Interviewer: Which surface of the target does this antibody Fv cover?

Designer: A patch of helices and neighbouring strands on the quinol monooxygenase YgiN from Bacteroidales, where hydrophobic side chains lie among charged ones. All structures and binding effects here are computed, not measured.

Interviewer: The target sequence is: MIKIAHITVEPSKLEEYKQILKEEIEASLCLEEGVEVLYAVWDKEHTNRFTILEKYKNQDAYDRHFVSPHLQKYFAQTKDMVLHLEIMDAIPLIDGLRMK

The starting Fv is: VH: QVQLQESGPGLVKPSETLSLTCTVSGFPVRIHFWHWVRQAPGKGLEWLGVILGGGVTFYNTPFTSRLTISVDTSKNQFSLKLSSVTAADTAVYYCARLYLGVFDHWGQGTLVTVSS VL: EIVLTQSPDFQSVTPKEKVTITCRASQSYFSYAHWYQQKPDQSPKLLIKHTSTLESGIPSRFSGSGSGTDFTLTINSLEAEDAATYYCQQASVFRSTFGQGTKLEIK

Co-folded model of the target and the binder:
Amino acid sequence: MIKIAHITVEPSKLEEYKQILKEEIEASLCLEEGVEVLYAVWDKEHTNRFTILEKYKNQDAYDRHFVSPHLQKYFAQTKDMVLHLEIMDAIPLIDGLRMK
Amino acid sequence: QVQLQESGPGLVKPSETLSLTCTVSGFPVRIHFWHWVRQAPGKGLEWLGVILGGGVTFYNTPFTSRLTISVDTSKNQFSLKLSSVTAADTAVYYCARLYLGVFDHWGQGTLVTVSS
Amino acid sequence: EIVLTQSPDFQSVTPKEKVTITCRASQSYFSYAHWYQQKPDQSPKLLIKHTSTLESGIPSRFSGSGSGTDFTLTINSLEAEDAATYYCQQASVFRSTFGQGTKLEIK
């Protein structure tokens, strides 16, 4: 199950946001077996625009992720930092997201 | 199947607090995003705010001082309180679920009239 | 904050005509726009999701298109039951906004 997240961050809060997002991603990958990929990048031309490629084992893993303490903490901490967050379903071109 | 139902008083006096509850069935309220939307008679849809299942809220700017949205996971409900109401708050109030950017489920709506 | 501006606000239309409603976003942050139909005394009904995907049970005479800031709802061969108000919508996880609505009436 593949998701793409697009996030736009308030420029004055960017460095604080990066640290919060890093902590959330590290916690999710460490604590949730069903969270397989959280690959976050930002645009070189618009440094406050992030894209995250996300892979979950199945719908149940995605639903559990949404109620996790570390993701709820992320939402609470970034409430006044995030200008836009959009999540879309995606279909992988190659099965298994061949990263190598 | 996911169903949403609004409940609460249909008449509220000016300066008092409008209070509504949305009962969710067929899906746990602790998951996804739960919204309130209203529509004044003869007017368009106006988004009020959202609560995430963990209790984090976001409110439309004009309402930030008057609006409180809360969730009760034990009853599978989320609620709206709008303080200091006036006749301008007379509207049909909808609860709705947002998933992947769309409101895929709506309550039937409940009319709340603000009148002395 | 994103503002969605629909055009027209109101249109009186003849059955079997093709009807086009536009929605213009003030910013291009969202990839998609969504369309709802609302009849008097009813909840809004989802017609088109993610710009062009027809919701299950919606007649094929409805279609959507667009990208960037410009989105279109099209009704091919309008039927009497299509008299309603139509709203475009965009949302993030944290916020939603609706266009002001377009009312269609049958001549």

Numbering is sequential along each chain. Binder residues carry VH or VL, and the rest are the target's. With the start as baseline, what do VH T57H, VH F58S and VL F94S do together?

Designer: They are predicted to diminish binding greatly. In the baseline, the backbone of VH T57 in CDR-H2 hydrogen-bonds to K79, VH F58 rests against K79, and VL F94 in CDR-L3 meets F75, V82 and L85. The variant has no reliable placement. Losing two aromatic rings plausibly removes hydrophobic contact, though the mutations cannot be judged separately.

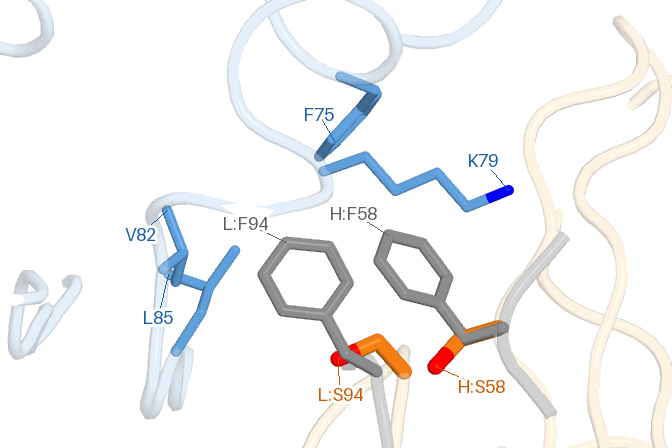
VL F94S and VH F58S are overlaid on the baseline pose near F75, K79, V82 and L85, with old side chains gray, new ones orange and target residues blue. Dashes in these pictures mark polar contacts in a single prediction; the text goes by what most predictions agree on, which may be fewer bonds.

Interviewer: What about VH G54R, in CDR-H2?

Designer: The predicted effect is strongly negative. The glycine only grazes Q72, and with arginine the binding arrangement becomes uncertain. The loop may need glycine's small size or backbone flexibility.

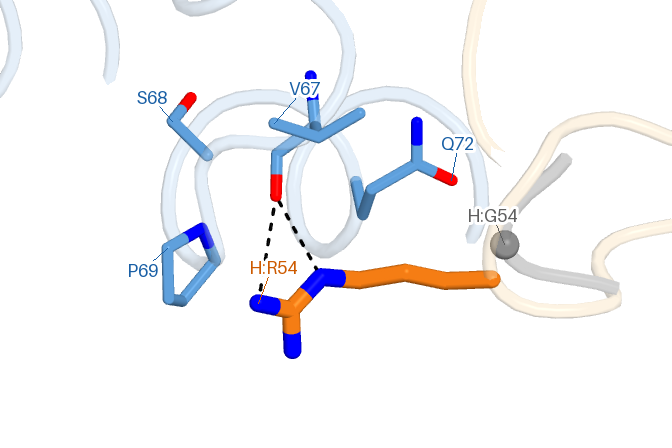
VH G54R is shown with V67, S68, P69 and Q72.

Interviewer: How do VH I31L, VH L100N and VL S28Y fare?

Designer: They are predicted to boost binding greatly, and become the baseline. In CDR-H3, VH 100 trades leucine's contact with I87 for a hydrogen bond to D89, an acidic residue suited to an amide partner. VH L31 in CDR-H1 retains D63 and adds F66, while VL Y28 in CDR-L1 brushes R49 where serine had no lasting contact.

Elsewhere, VH Y99 gains a hydrogen bond to D89, VL F30 meets H6, and VL S31 loses its backbone bond to E86. The credit belongs to the combination.

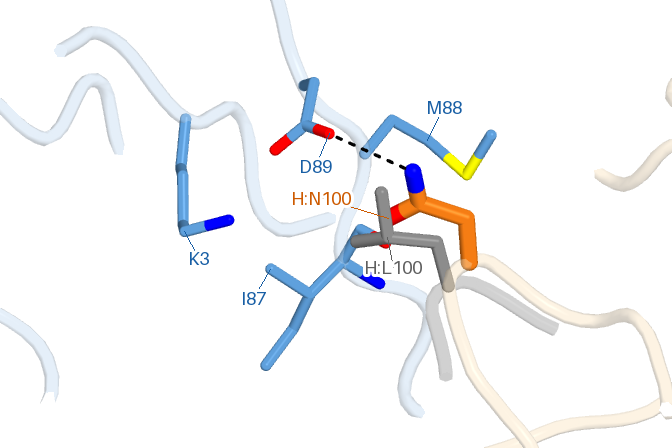
VH L100N is shown with K3, I87, M88 and D89.

Interviewer: And VL Y29K, in CDR-L1?

Designer: It is expected to reduce affinity sharply. The tyrosine lies against T8 and H84, whereas lysine yields no dependable complex. A flexible, charged chain is probably a poor substitute for that flat ring.

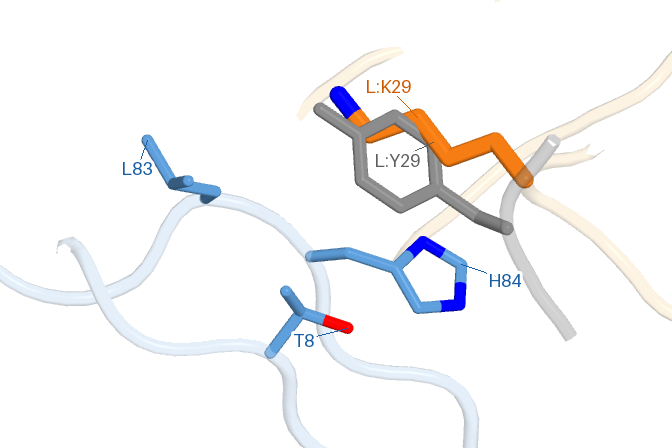
VL Y29K appears beside T8, L83 and H84.

Interviewer: What happens with VH H32W, VH N100Y and VL S92N?

Designer: This variant is predicted to be very damaging. In the baseline, VH H32 in CDR-H1 skims F66, VH N100 bonds to D89, and VL S92 in CDR-L3 sits against H84 and L85. All three replacements are larger, so crowding is possible, but their contacts cannot be modelled reliably.

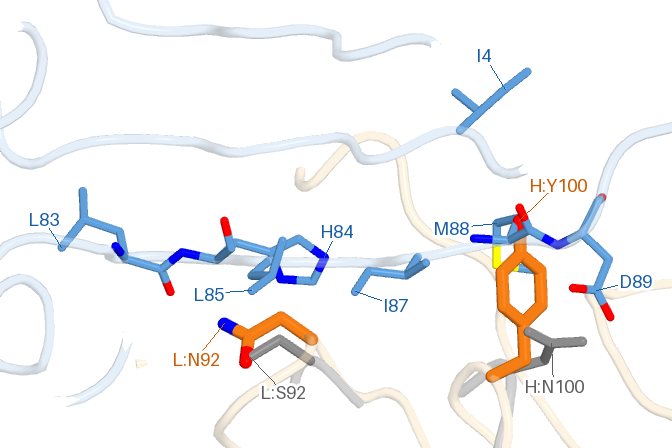
VH N100Y and VL S92N are overlaid on the baseline pose near H84, L85, I87 and D89.

Interviewer: Suppose VH N100L is paired with VL H50V?

Designer: The pair is predicted to diminish binding substantially. Leucine's side chain cannot replace asparagine's hydrogen bond to D89, while VL H50 in CDR-L2 has no persistent contact to lose. The variant's placement is unresolved, which the lost bond cannot fully explain, since the starting design docks with leucine there.

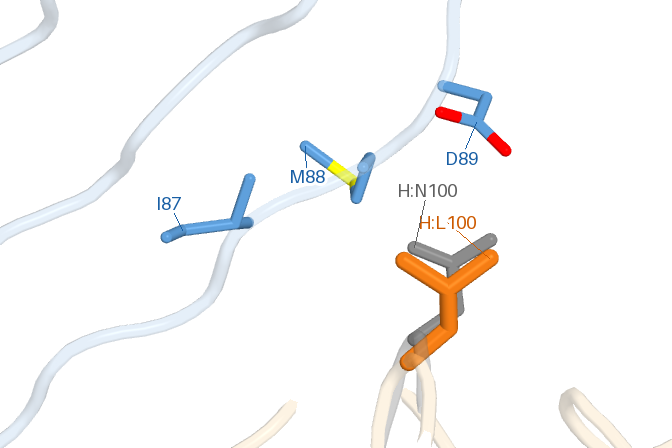
VH N100L is shown with I87, M88 and D89.

Interviewer: What does VH N100D do alone?

Designer: Its predicted effect is strongly negative. Aspartate still makes a hydrogen bond, to the backbone of D89, but brings a negative charge close to that residue's own. Because aspartate and asparagine are nearly the same shape, repulsion is the likely cause.

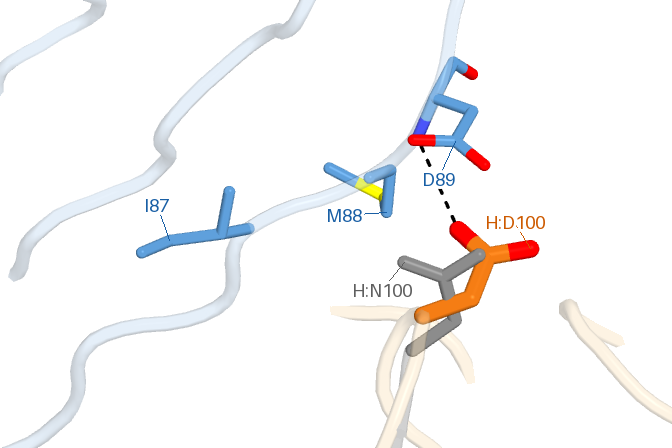
VH N100D appears beside I87, M88 and D89.

Interviewer: And VH N100H with VL S31Y?

Designer: Together they are expected to reduce affinity greatly. VH N100 hydrogen-bonds to D89, and VL S31 in CDR-L1 to E86. Rings may fit poorly where these small polar groups meet the acidic strand, but there is no trustworthy complex to show which matters.

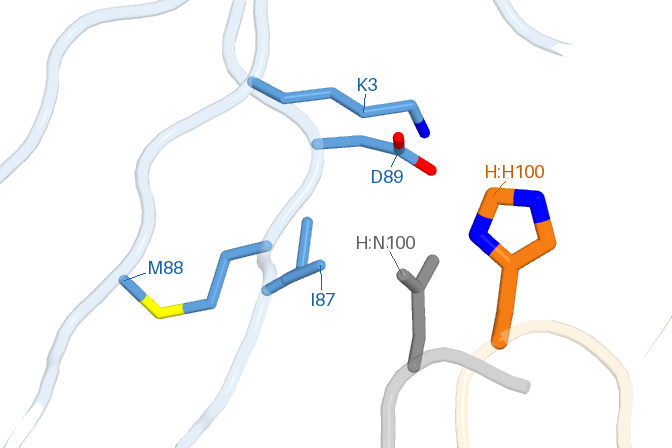
VH N100H is shown with K3, I87, M88 and D89.

Interviewer: How does VL S92T compare with the baseline?

Designer: It is predicted to be highly damaging. Threonine lies against H84 and L85 just as serine does, so the contacts do not explain the result. Perhaps the extra methyl group strains a close fit between loop and strand.

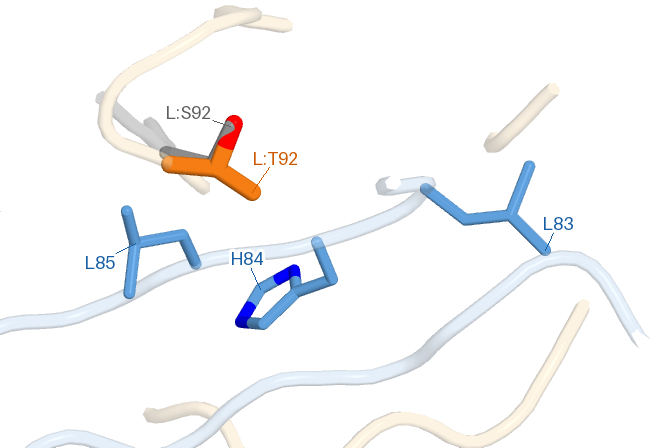
VL S92T appears beside L83, H84 and L85.

Interviewer: What about VL F30Q with VL H50V?

Designer: The predicted effect is negative. Glutamine in CDR-L1 keeps phenylalanine's contact with H6 and adds a backbone hydrogen bond to it. Valine just reaches M88, where histidine had no stable partner. These contacts offer no clear reason for the decline, and either mutation could be responsible.

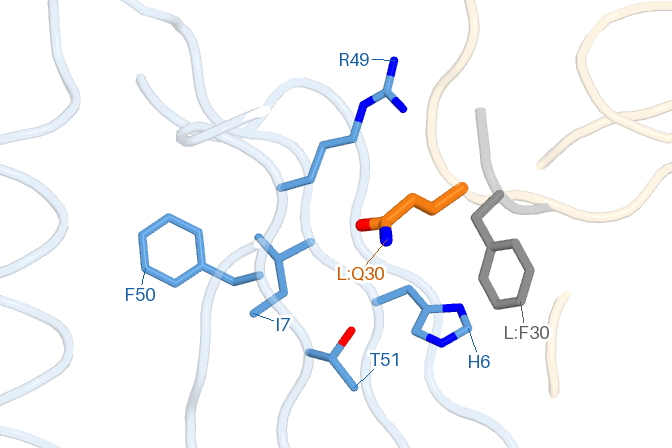
VL F30Q is shown with H6, I7, R49, F50 and T51.

Interviewer: Take VH L52I, VH N100G and VL S92D. What follows?

Designer: They are predicted to diminish binding severely. VH L52 in CDR-H2 normally rests on F75, VH N100 bonds to D89, and VL S92 adjoins H84 and L85. No convincing arrangement emerges for the variant. Altered branching, a missing amide and a charge against the strand could each contribute.

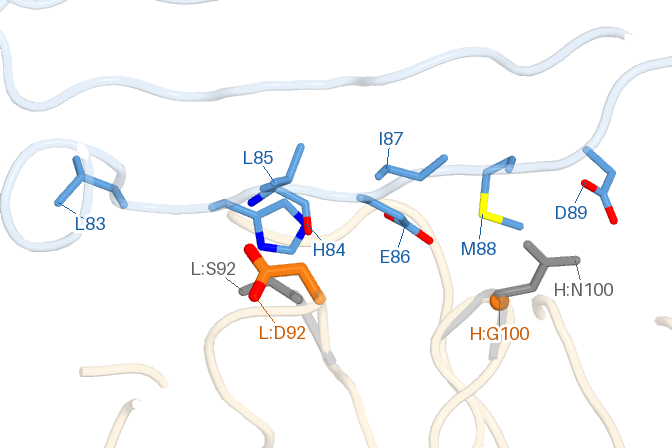
VL S92D and VH N100G are overlaid on the baseline pose along the target strand from L83 to D89.

Interviewer: And VH G101N, in CDR-H3?

Designer: It is expected to enhance affinity, and joins the baseline. Glycine has no lasting contact, whereas asparagine lies against E86 and M88, and neighbouring VH N100 now nestles against D89. The added side chain probably fills unused space while staying polar enough for an acidic neighbourhood.

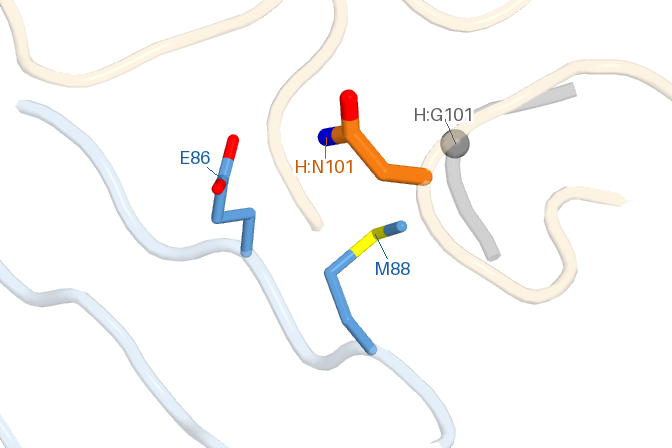
VH G101N is shown with E86 and M88.

Interviewer: What do VH N100I and VL Y28H do?

Designer: That pair is predicted to be very damaging. Isoleucine still touches D89 but loses asparagine's hydrogen bond to its backbone, and histidine gives up tyrosine's contact with R49. VH L31 also leaves F66, and the bonds from VH Y99 to D89 and VL S31 to E86 disappear. This suggests a wider loosening, though neither mutation is isolated.

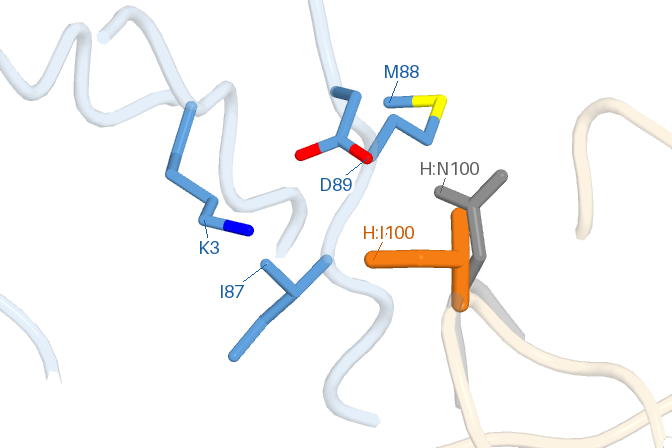
VH N100I appears beside K3, I87, M88 and D89.

Interviewer: How does VL S92N fare by itself?

Designer: It is expected to reduce affinity sharply. Serine touches H84 and hydrogen-bonds to the L85 backbone. Asparagine touches both residues but bonds instead to H84 and the L83 backbone. Meanwhile, VH Y99 and VH N100 lose their hold on D89. The larger side chain may shift the binder along the strand, so that local bonds come at the expense of distant ones.

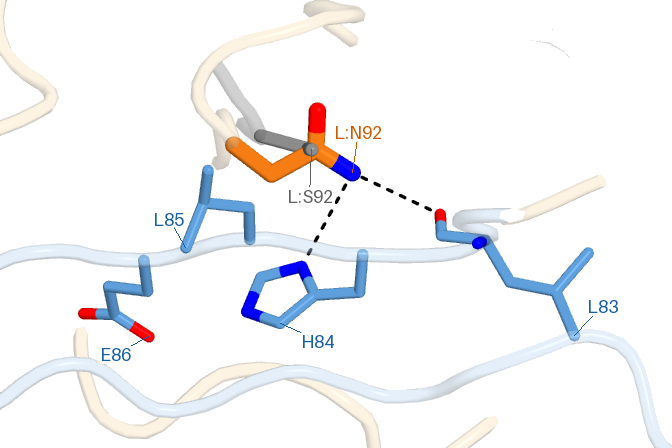
VL S92N is shown with L83, H84, L85 and E86.

Interviewer: And VH F58K with VL F30S?

Designer: The combination is predicted to be advantageous, and is carried forward. At VH 58, phenylalanine's contact with K79 gives way to a hydrogen bond to the K79 backbone and a salt bridge with D80. At VL 30, phenylalanine's contact with H6 and backbone bond to H84 are replaced by light touches on H84 and E86.

VL F94 also gains K79, while VL Y29 loses T8 and VL S31 loses its bond to E86. The charge pairing may outweigh those losses, but the two mutations' shares are unknown.

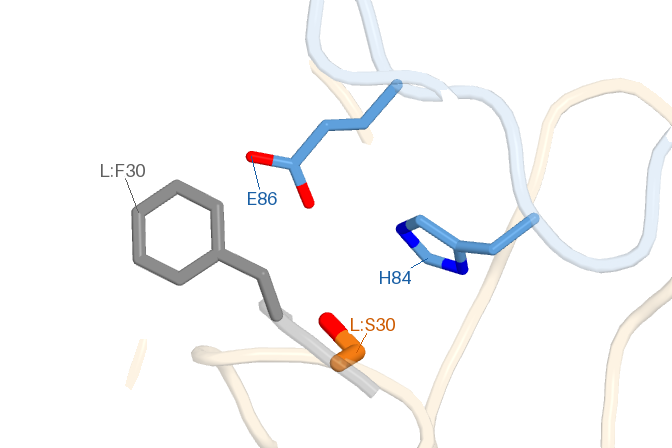
VL F30S is shown near H84 and E86, with the previous binder overlaid on the new pose.

Interviewer: Which design ranks highest overall?

Designer: That variant, which carries VH I31L, VH F58K, VH L100N, VH G101N, VL S28Y and VL F30S. Together they are predicted to boost binding greatly over the start, with a confidently modelled interface.

Its sequence is: VH: QVQLQESGPGLVKPSETLSLTCTVSGFPVRLHFWHWVRQAPGKGLEWLGVILGGGVTKYNTPFTSRLTISVDTSKNQFSLKLSSVTAADTAVYYCARLYNNVFDHWGQGTLVTVSS VL: EIVLTQSPDFQSVTPKEKVTITCRASQYYSSYAHWYQQKPDQSPKLLIKHTSTLESGIPSRFSGSGSGTDFTLTINSLEAEDAATYYCQQASVFRSTFGQGTKLEIK

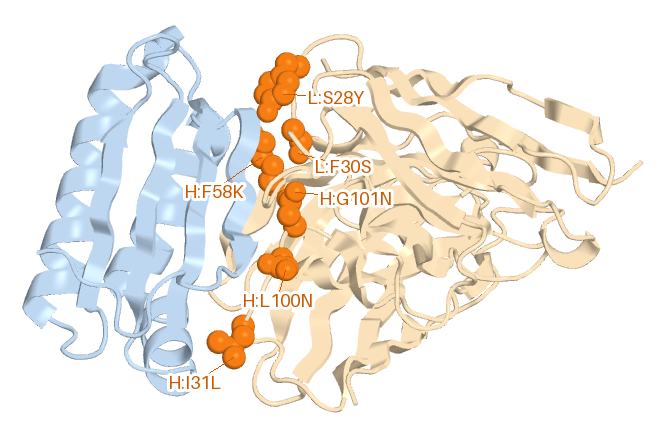
The whole final complex shows the target in pale blue, the binder in pale orange and the side chains that differ from the start as orange spheres.

Interviewer: So what does this target want from a binder?

Designer: Over the helices, the predictions favor hydrophobic side chains. VH L31, VH F33, VH L52, VH V56 and VL F94 cover the region around F66 and F75, while lysine at VH 58 complements D80.

Along the strand, they favor precisely placed polar groups. VH Y99 and VH N100 hydrogen-bond to D89, VH N101 meets E86, and VL S92 and the backbone of VL V93 bond to the L85 backbone. Aromatic rings flank these, with VL Y28 on R49, VL Y29 on H84 and VL Y32 on E86 and M88.

The single mutations give the clearest predicted warnings: avoid a negative charge at VH 100, arginine in place of VH G54, lysine in place of VL Y29, and even modest enlargement of VL S92. Every variant that replaces VH N100 also fares far worse, though mostly alongside other mutations, so the predictions favor keeping that neutral amide beside D89.